The target was a DNA-binding transcriptional regulator of the MarR family from Chitinophaga. Its binding site was a mostly helical surface, bordered by loops and a piece of strand, where small and hydrophobic residues lay among charged ones.

Target sequence: MKSPEEIVHIKALGEAVSVVRDSMRHFVQRRLREQNIDLTFEMLQVISTLMERGEINQQEIANLLNKDKTSITYLLDNLSKRGLVVRVEDPTDRRNKIIHMTAAGRGVTDLLIPIIQELHTKVSKGLSADYIRNVTRSLLVIKSNLEEE

Starting sequence of the 66-residue minibinder: SEEKIKRIMREGYRLQEKLYEEFKKQNPSPETRQKVARALMRVGKSLAEKEFSDVGSFVEYMKRVL

Predicted structure:
């Protein structure tokens, strides 16, 4: 059984993670609006995933981003309406479309470079690279523990 | 027709891809790359909204953008 002091720290961790995620999202959203880029933070998460993984299907995106399929369908619809992605039928599973990023979609990263550089500078201020790596590792352990039955 | 629209869309995205790759080979400045990225977003949205009735119209638009 966890001690009262341990419980306080665990609760503080959960609150901090929630606030940091919201703060990063709001920071990026604000910069996108300031530069008249008609995209949301969630759409950029999909774009980043496609840049890293290449041609993948909708379910793979949902898994990587820890989102349900309905949410990913909505995001892909919005990206498709902007000409940033196209859906191609998956020959191995016709109910899962393969997502291909267009040249316009790949070009979005050039618009993001200064925003992401600023975000990374602000996030890392006062933190060593080793500390950031260790925090990341700990968060992934917590995620894994929560996914265990 | 649906077949004509699908062909225009496919050819439009292929042309966009070709022009973007050729543009990147010129090692353009960050500022120029941002301008082109914004133009590609406008062109991509127009193509996705099916605003072009034929490939020729799209080609002329792309030439003006790039």
């Amino acid at each position: 059984m966890k001690s009262p002091e341990e419980i306080v720290h665990i609760k503080a961790l959960g609150e901090a993670v929630s606030v940091v995620r919201d703060s990063m999202r709001h920071f990026v959203q604000r910069r996108l609006r300031e530069q008249n880029i008609d995209l949301t933070f969630e759409m950029l998460q999909v774009i980043s995933t496609l840049m890293e993984r290449g041609e993948i299907n909708q379910q793979e995106i949902a898994n990587l981003l820890n989102k349900d399929k309905t949410s990913i369908t909505y995001l892909l619809d919005n990206l498709s309406k902007r000409g940033l992605v196209v859906r191609v039928e998956d020959p191995t599973d016709r109910r899962n479309k393969i997502i291909h990023m267009t040249a316009a979609g790949r070009g979005v990263t050039d618009l993001l470079i200064p925003i992401i550089q600023e975000l990374h500078t602000k996030v890392s201020k006062g933190l060593s690279a080793d500390y950031i790596r260790n925090v990341t590792r700990s968060l992934l352990v917590i995620k894994s523990n929560l996914e265990e039955e | 027709s649906e077949e004509k629209i699908k062909r225009i869309m496919r050819e439009g995205y292929r042309l966009q891809e070709k022009l973007y790759e050729e543009f990147k080979k010129q090692n353009p400045s960050p500022e120029t790359r941002q301008k082109v990225a914004r133009a590609l977003m406008r062109v991509g949205k127009s193509l996705a909204e099916k605003e072009f009735s034929d490939v020729g119209s799209f080609v002329e638009y792309m030439k003006r953008v790039l």

All structures here were computed, and every statement about binding rests on scoring those predicted interfaces rather than on measurement.

The binder met the site with two helices. From the first, Tyr13 lay against target Val86 and Thr102, Gln16 and Tyr20 covered target Ala103, and Glu17 and Glu21 paired with target Arg106. From the second, Arg33 paired with target Asp110, Ala37, Leu40 and Met41 met the target helix between Ala104 and Leu111, and Lys45 and Ala48 reached target Arg82 and Lys81. Each round made one replacement in the current lead, the best binder design up to that point.

The first round put asparagine in place of Glu49, and the design was predicted to bind better. Both side chains only grazed target Lys81, so the contacts did not explain the gain. Asn49 was carried forward.

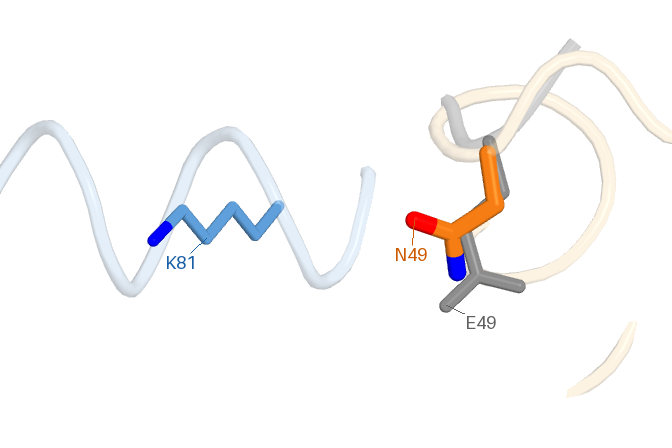
Asparagine (orange) in place of binder Glu49 (gray), with target Lys81 in blue. Here and below, any dashes link polar atoms that lie close in one sampled model; the text follows the consensus of the predictions, so the two can differ.

With aspartate in place of Gln16, predicted affinity was far lower. The glutamine had rested against target Ala103, whereas the variant could not be placed on the target with confidence. A carboxylate may have been costly beside a methyl group that offered it nothing in exchange for lost water. Gln16 stayed.

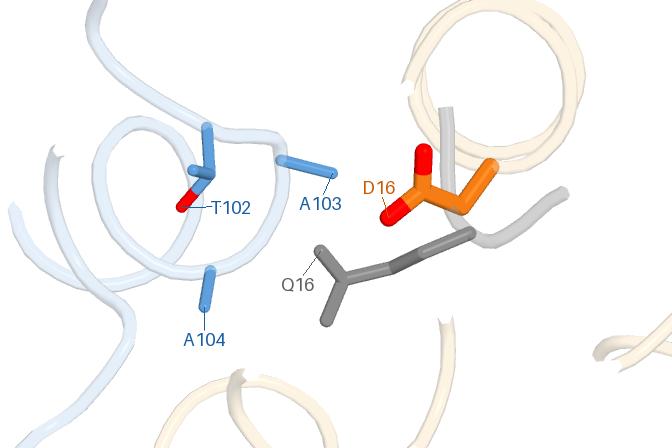
Aspartate in place of binder Gln16, with target Thr102, Ala103 and Ala104.

Phenylalanine in place of Tyr13 left predicted affinity about the same. The ring still lay against target Val86 and Thr102 and now also met target Gly83, which suggested that the hydroxyl contributed little. The current lead kept its tyrosine.

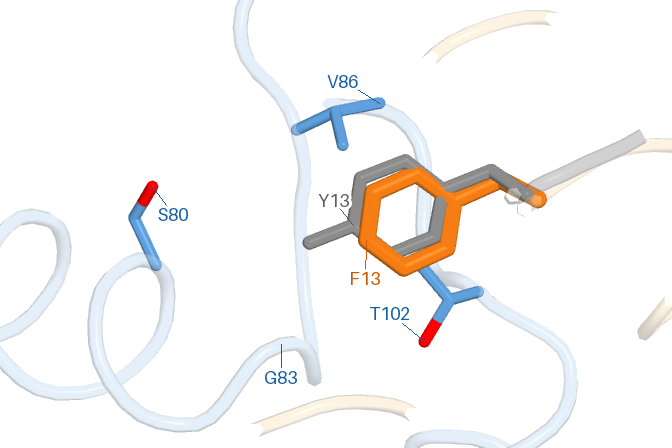
Phenylalanine in place of binder Tyr13, with target Gly83, Val86 and Thr102.

Tyrosine in place of Ala48 made a much poorer predicted binder. The alanine had sat against target Lys81, and the ring extended that contact to target Ser80. Touching more of the target did not help, perhaps because the chains approached too closely here to accommodate a ring comfortably. The replacement was dropped.

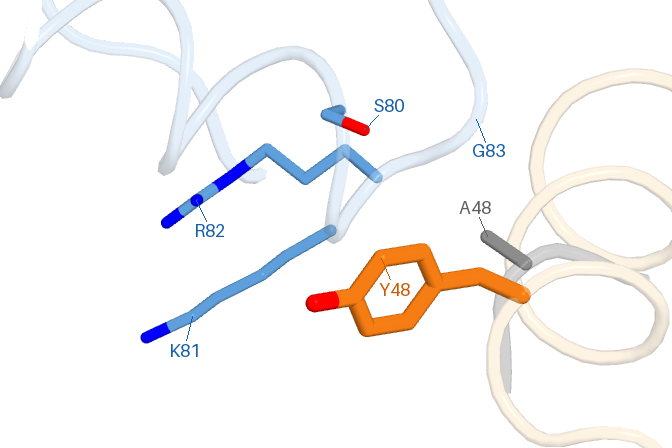
Tyrosine in place of binder Ala48, with target Ser80, Lys81, Arg82 and Gly83.

The next round put aspartate in place of Glu17, with essentially no change in predicted binding. The shorter acid preserved the salt bridge to target Arg106, whose long, flexible side chain could presumably absorb the difference in reach. Glu17 was retained.

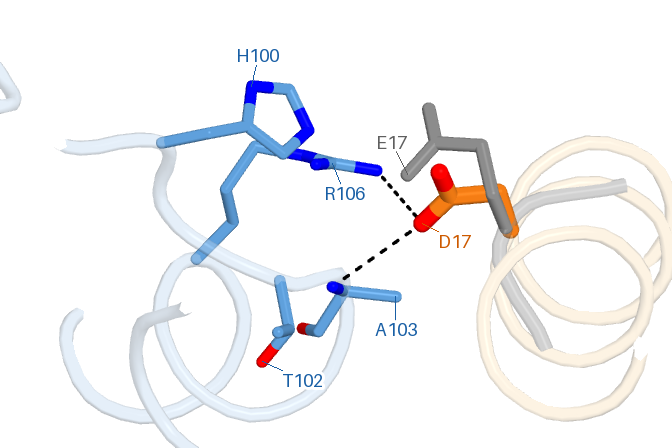
Aspartate in place of binder Glu17, with target Thr102, Ala103 and Arg106.

With arginine in place of Gln16, the design was predicted to bind far worse and was set aside. Where glutamine had leaned on target Ala103, there was now no reliable binding arrangement to inspect. Since both an acid and a base had fared badly, the likely difficulty was placing any charge against this uncharged patch.

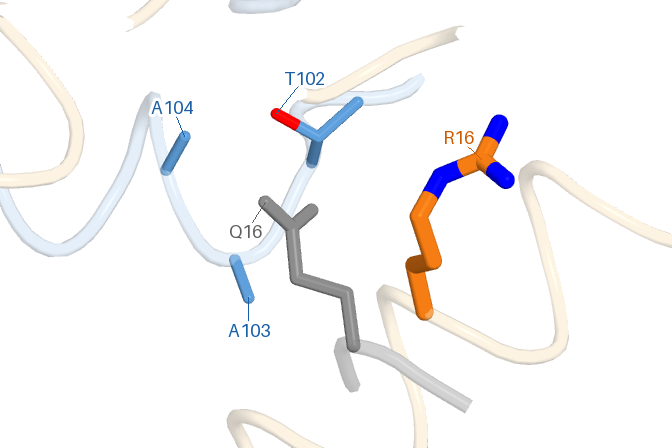
Arginine in place of binder Gln16, laid onto the earlier design's pose, with target Thr102, Ala103 and Ala104.

Tyrosine in place of Ala37 gave a far lower predicted affinity. Like the alanine, it met target Gly107 and Leu111, and it added packing and a hydrogen bond with target Asp110. Binder Tyr20 gained contacts too, but binder Arg33 lost its hold on Asp110, and binder Glu21 its salt bridge to target Arg106. The ring probably disrupted the close helix approach that alanine opposite glycine allows. Ala37 remained.

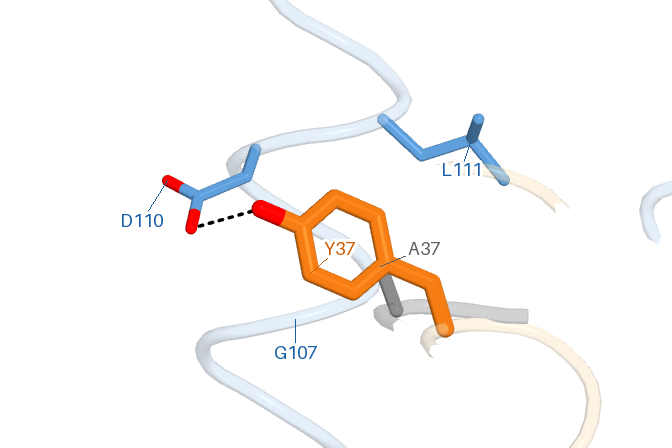
Tyrosine in place of binder Ala37, with target Gly107, Asp110 and Leu111.

A variant with lysine in place of Ala48 was predicted to bind much worse. The lysine kept the contact with target Lys81 and also lay against target Ser80, hydrogen bonding to it. Elsewhere, binder Met41 picked up target Leu84, while binder Glu21 lost its pairing with target Arg106. Given the tyrosine result, bulk seemed a likelier cause than charge alone, and the alanine was kept.

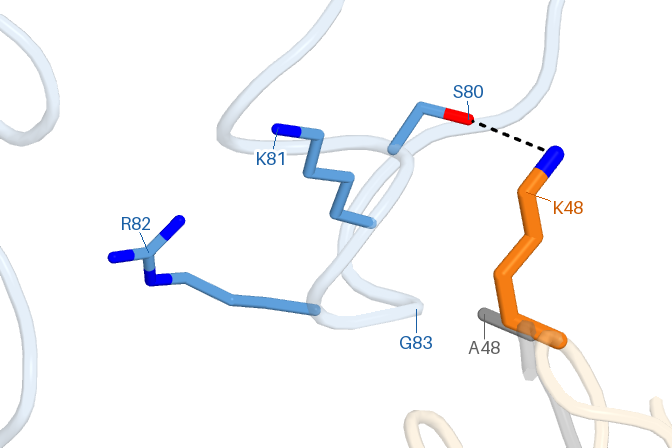
Lysine in place of binder Ala48, with target Ser80, Lys81, Arg82 and Gly83.

Methionine in place of Tyr13 produced a poorer predicted binder. It held on to target Thr102 but lost target Val86, although binder Tyr20 gained contact with target Gly107. Tyrosine and phenylalanine had both spanned Val86 and Thr102, so a broad aromatic ring appeared to suit this patch better than a flexible chain. Tyr13 stayed in the current lead.

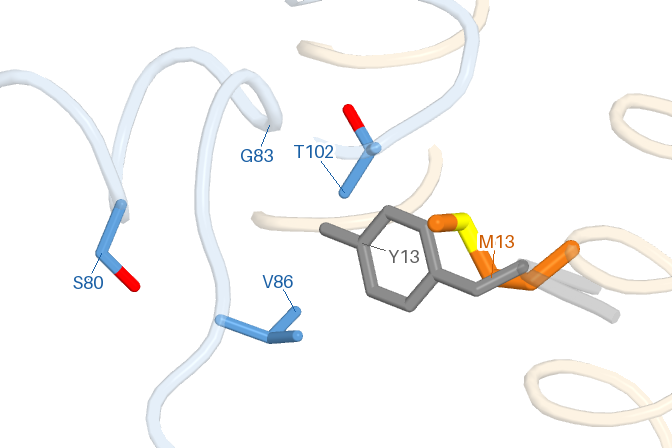
Methionine in place of binder Tyr13, with target Gly83, Val86 and Thr102.

When leucine was put in place of Arg33, predicted affinity was lower. Arginine had both rested on target Asp110 and formed a salt bridge with it, while leucine scarcely reached it. Binder Lys24 took up the pairing, but binder Arg38 lost target Gln35 and Leu111, and binder Met41 shifted from target Leu39 to Ile37. The substitute bridge apparently did not compensate, and the variant was discarded.

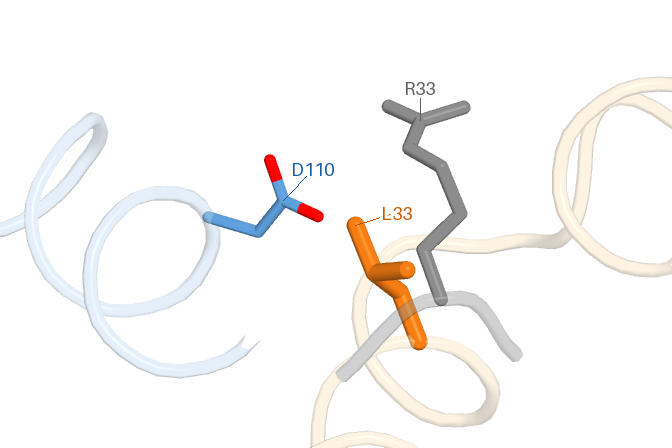
Leucine in place of binder Arg33, with target Asp110.

Proline in place of Arg33 led to a far poorer predicted binder. It touched target Asp110 without being able to pair with its charge, and the bridge from binder Glu21 to target Arg106 also disappeared. Proline lacks the amide hydrogen used in helical hydrogen bonding, so strain in the second helix may have added to the loss. Arg33 was kept.

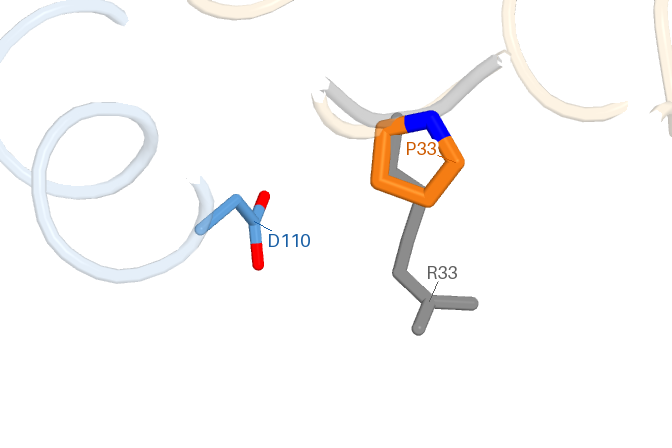
Proline in place of binder Arg33, with target Asp110.

With histidine in place of Glu17, the design was predicted to bind about as well as the current lead. A hydrogen bond to target Arg106 replaced the salt bridge, suggesting that a polar partner was enough here without a negative charge. The replacement was not adopted.

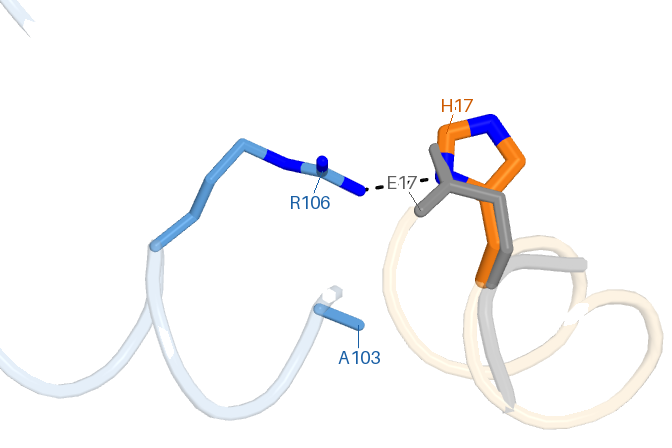
Histidine in place of binder Glu17, with target Ala103 and Arg106.

Leucine in place of Pro30 made a better predicted binder. The proline, near the start of the second helix, had made no consistent contact with the target, whereas leucine reached target Ile113. Bringing these branched hydrophobic side chains together plausibly extended the buried surface at the edge of the site. This design, carrying Leu30 and Asn49, became the current lead.

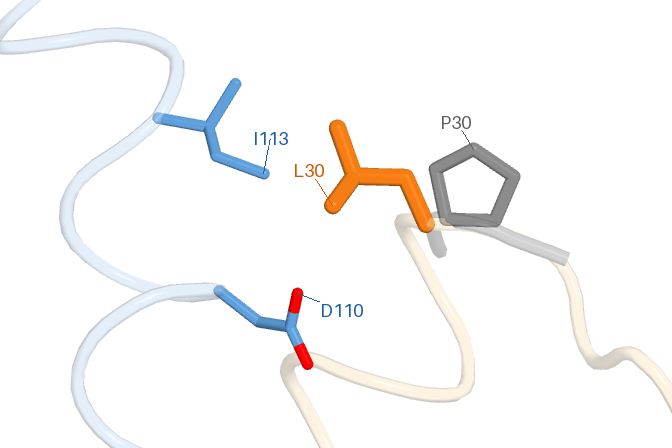
Leucine in place of binder Pro30, with target Asp110 and Ile113.

Glutamate in place of Arg33 lowered predicted affinity. The side chain still lay against target Asp110, but an attractive pair had become neighbouring negative charges. Binder Lys24 again formed a salt bridge to Asp110, which may have softened the penalty, as it may have with leucine. The current lead retained Arg33.

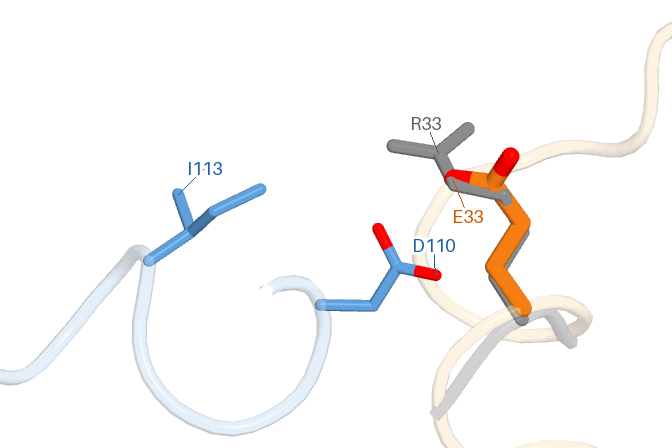
Glutamate in place of binder Arg33, with target Asp110 and Ile113.

With leucine in place of Gln16, predicted affinity was higher. Leucine only brushed target Ala103, on which glutamine had rested, so the local contact did not account for the gain. Farther away, binder Leu30 added contact with target Asp110. An uncharged, helix-favoring residue may simply have suited a position where both charged variants had done badly. Leu16 joined the current lead.

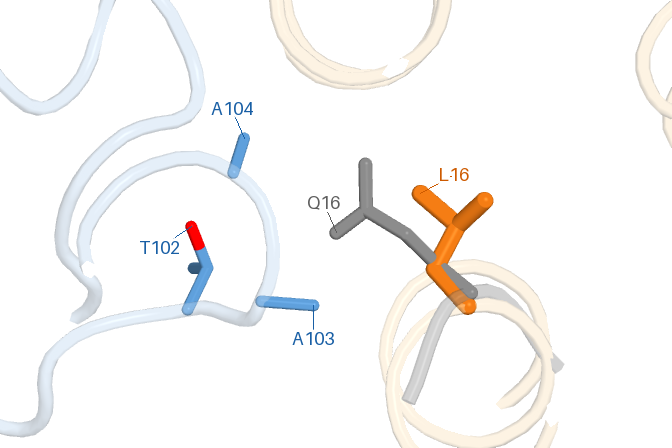
Leucine in place of binder Gln16, with target Thr102, Ala103 and Ala104.

A design with proline in place of Glu17 was predicted to bind far worse. Glutamate had paired with target Arg106, but the variant yielded no trustworthy model of the complex. Because aspartate and histidine had been tolerated, damage to the first helix was a more plausible cause than loss of the charge. Glu17 remained.

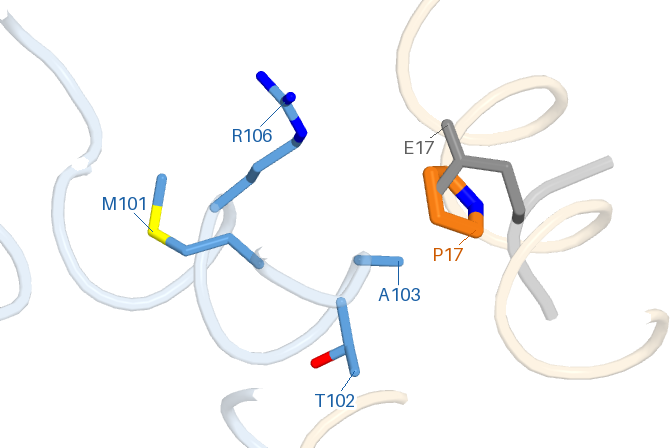
Proline in place of binder Glu17, with target Thr102, Ala103 and Arg106.

Aspartate in place of Glu21 made little difference to predicted affinity. The salt bridge to target Arg106 survived the shortening, as it had at binder position 17. Binder Tyr20 gained contact with that arginine, while binder Lys45 lost a salt bridge to target Asp38. The current lead was left unchanged.

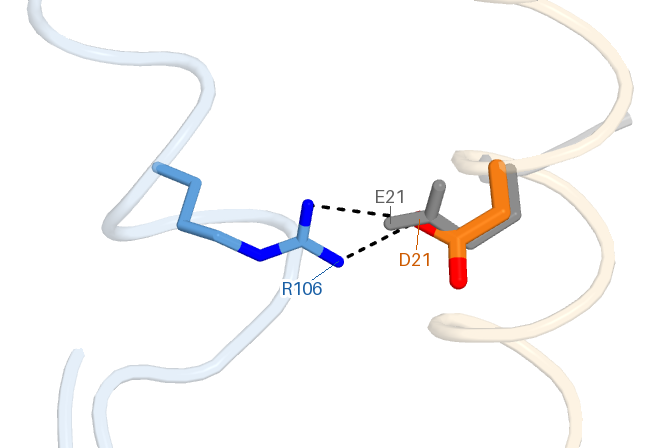
Aspartate in place of binder Glu21, with target Arg106.

Lysine in place of Ala48 was tried again, now alongside Leu16 and Leu30, and predicted affinity was far lower. It met target Lys81, as alanine had, and added a hydrogen bond to target Ser80. This time no contact was lost elsewhere, which pointed to a local problem with the larger side chain, although the contacts alone did not reveal one. Ala48 stayed.

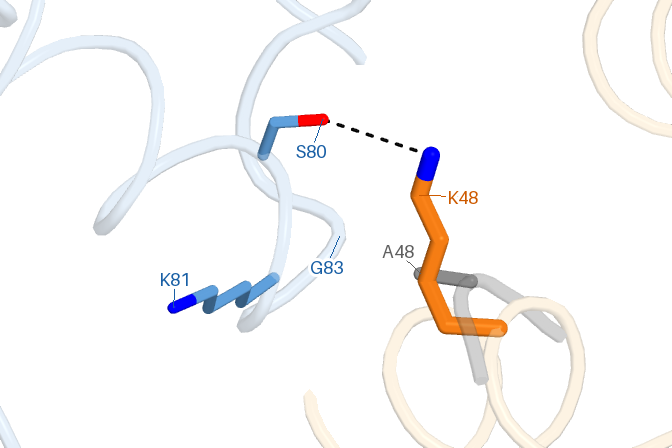
Lysine in place of binder Ala48, with target Ser80, Lys81 and Gly83.

The best design overall carried leucine in place of Gln16, leucine in place of Pro30 and asparagine in place of Glu49. It was predicted to bind far better than the starting design, and its interface was modelled with confidence.

Final sequence: SEEKIKRIMREGYRLLEKLYEEFKKQNPSLETRQKVARALMRVGKSLANKEFSDVGSFVEYMKRVL

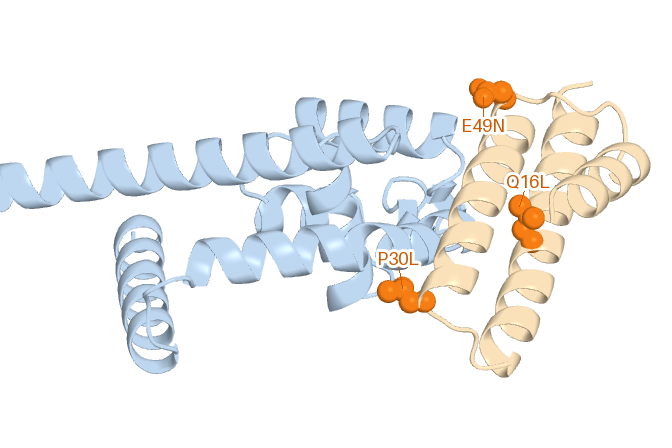
The whole final complex, with the target in pale blue, the binder in pale orange and the side chains that differ from the start as orange spheres.

Taken together, the predictions favored a binder with small side chains at the close approaches: alanine at 37 opposite target Gly107 and Leu111, and alanine at 48 against target Lys81. They also favored an aromatic ring at 13 across target Val86 and Thr102, arginine at 33 for target Asp110, and leucine at 30 to reach target Ile113. Leucine at 16 and asparagine at 49 were preferred for reasons the contacts left unclear. Target Arg106 was more accommodating, accepting either acid at binder positions 17 and 21, or histidine at 17. Binder Tyr20, Gln34, Arg38, Leu40, Met41 and Lys45 completed the modelled interface but were never varied, so their preferences remained untested.

The predictions disfavored bulky residues at binder positions 37 and 48, charge of either sign at 16, loss of the ring at 13 or the arginine at 33, and proline at the helical positions 17 and 33. On this surface, an extra hydrogen bond did not raise predicted affinity when it came from a large side chain standing where alanine had fitted.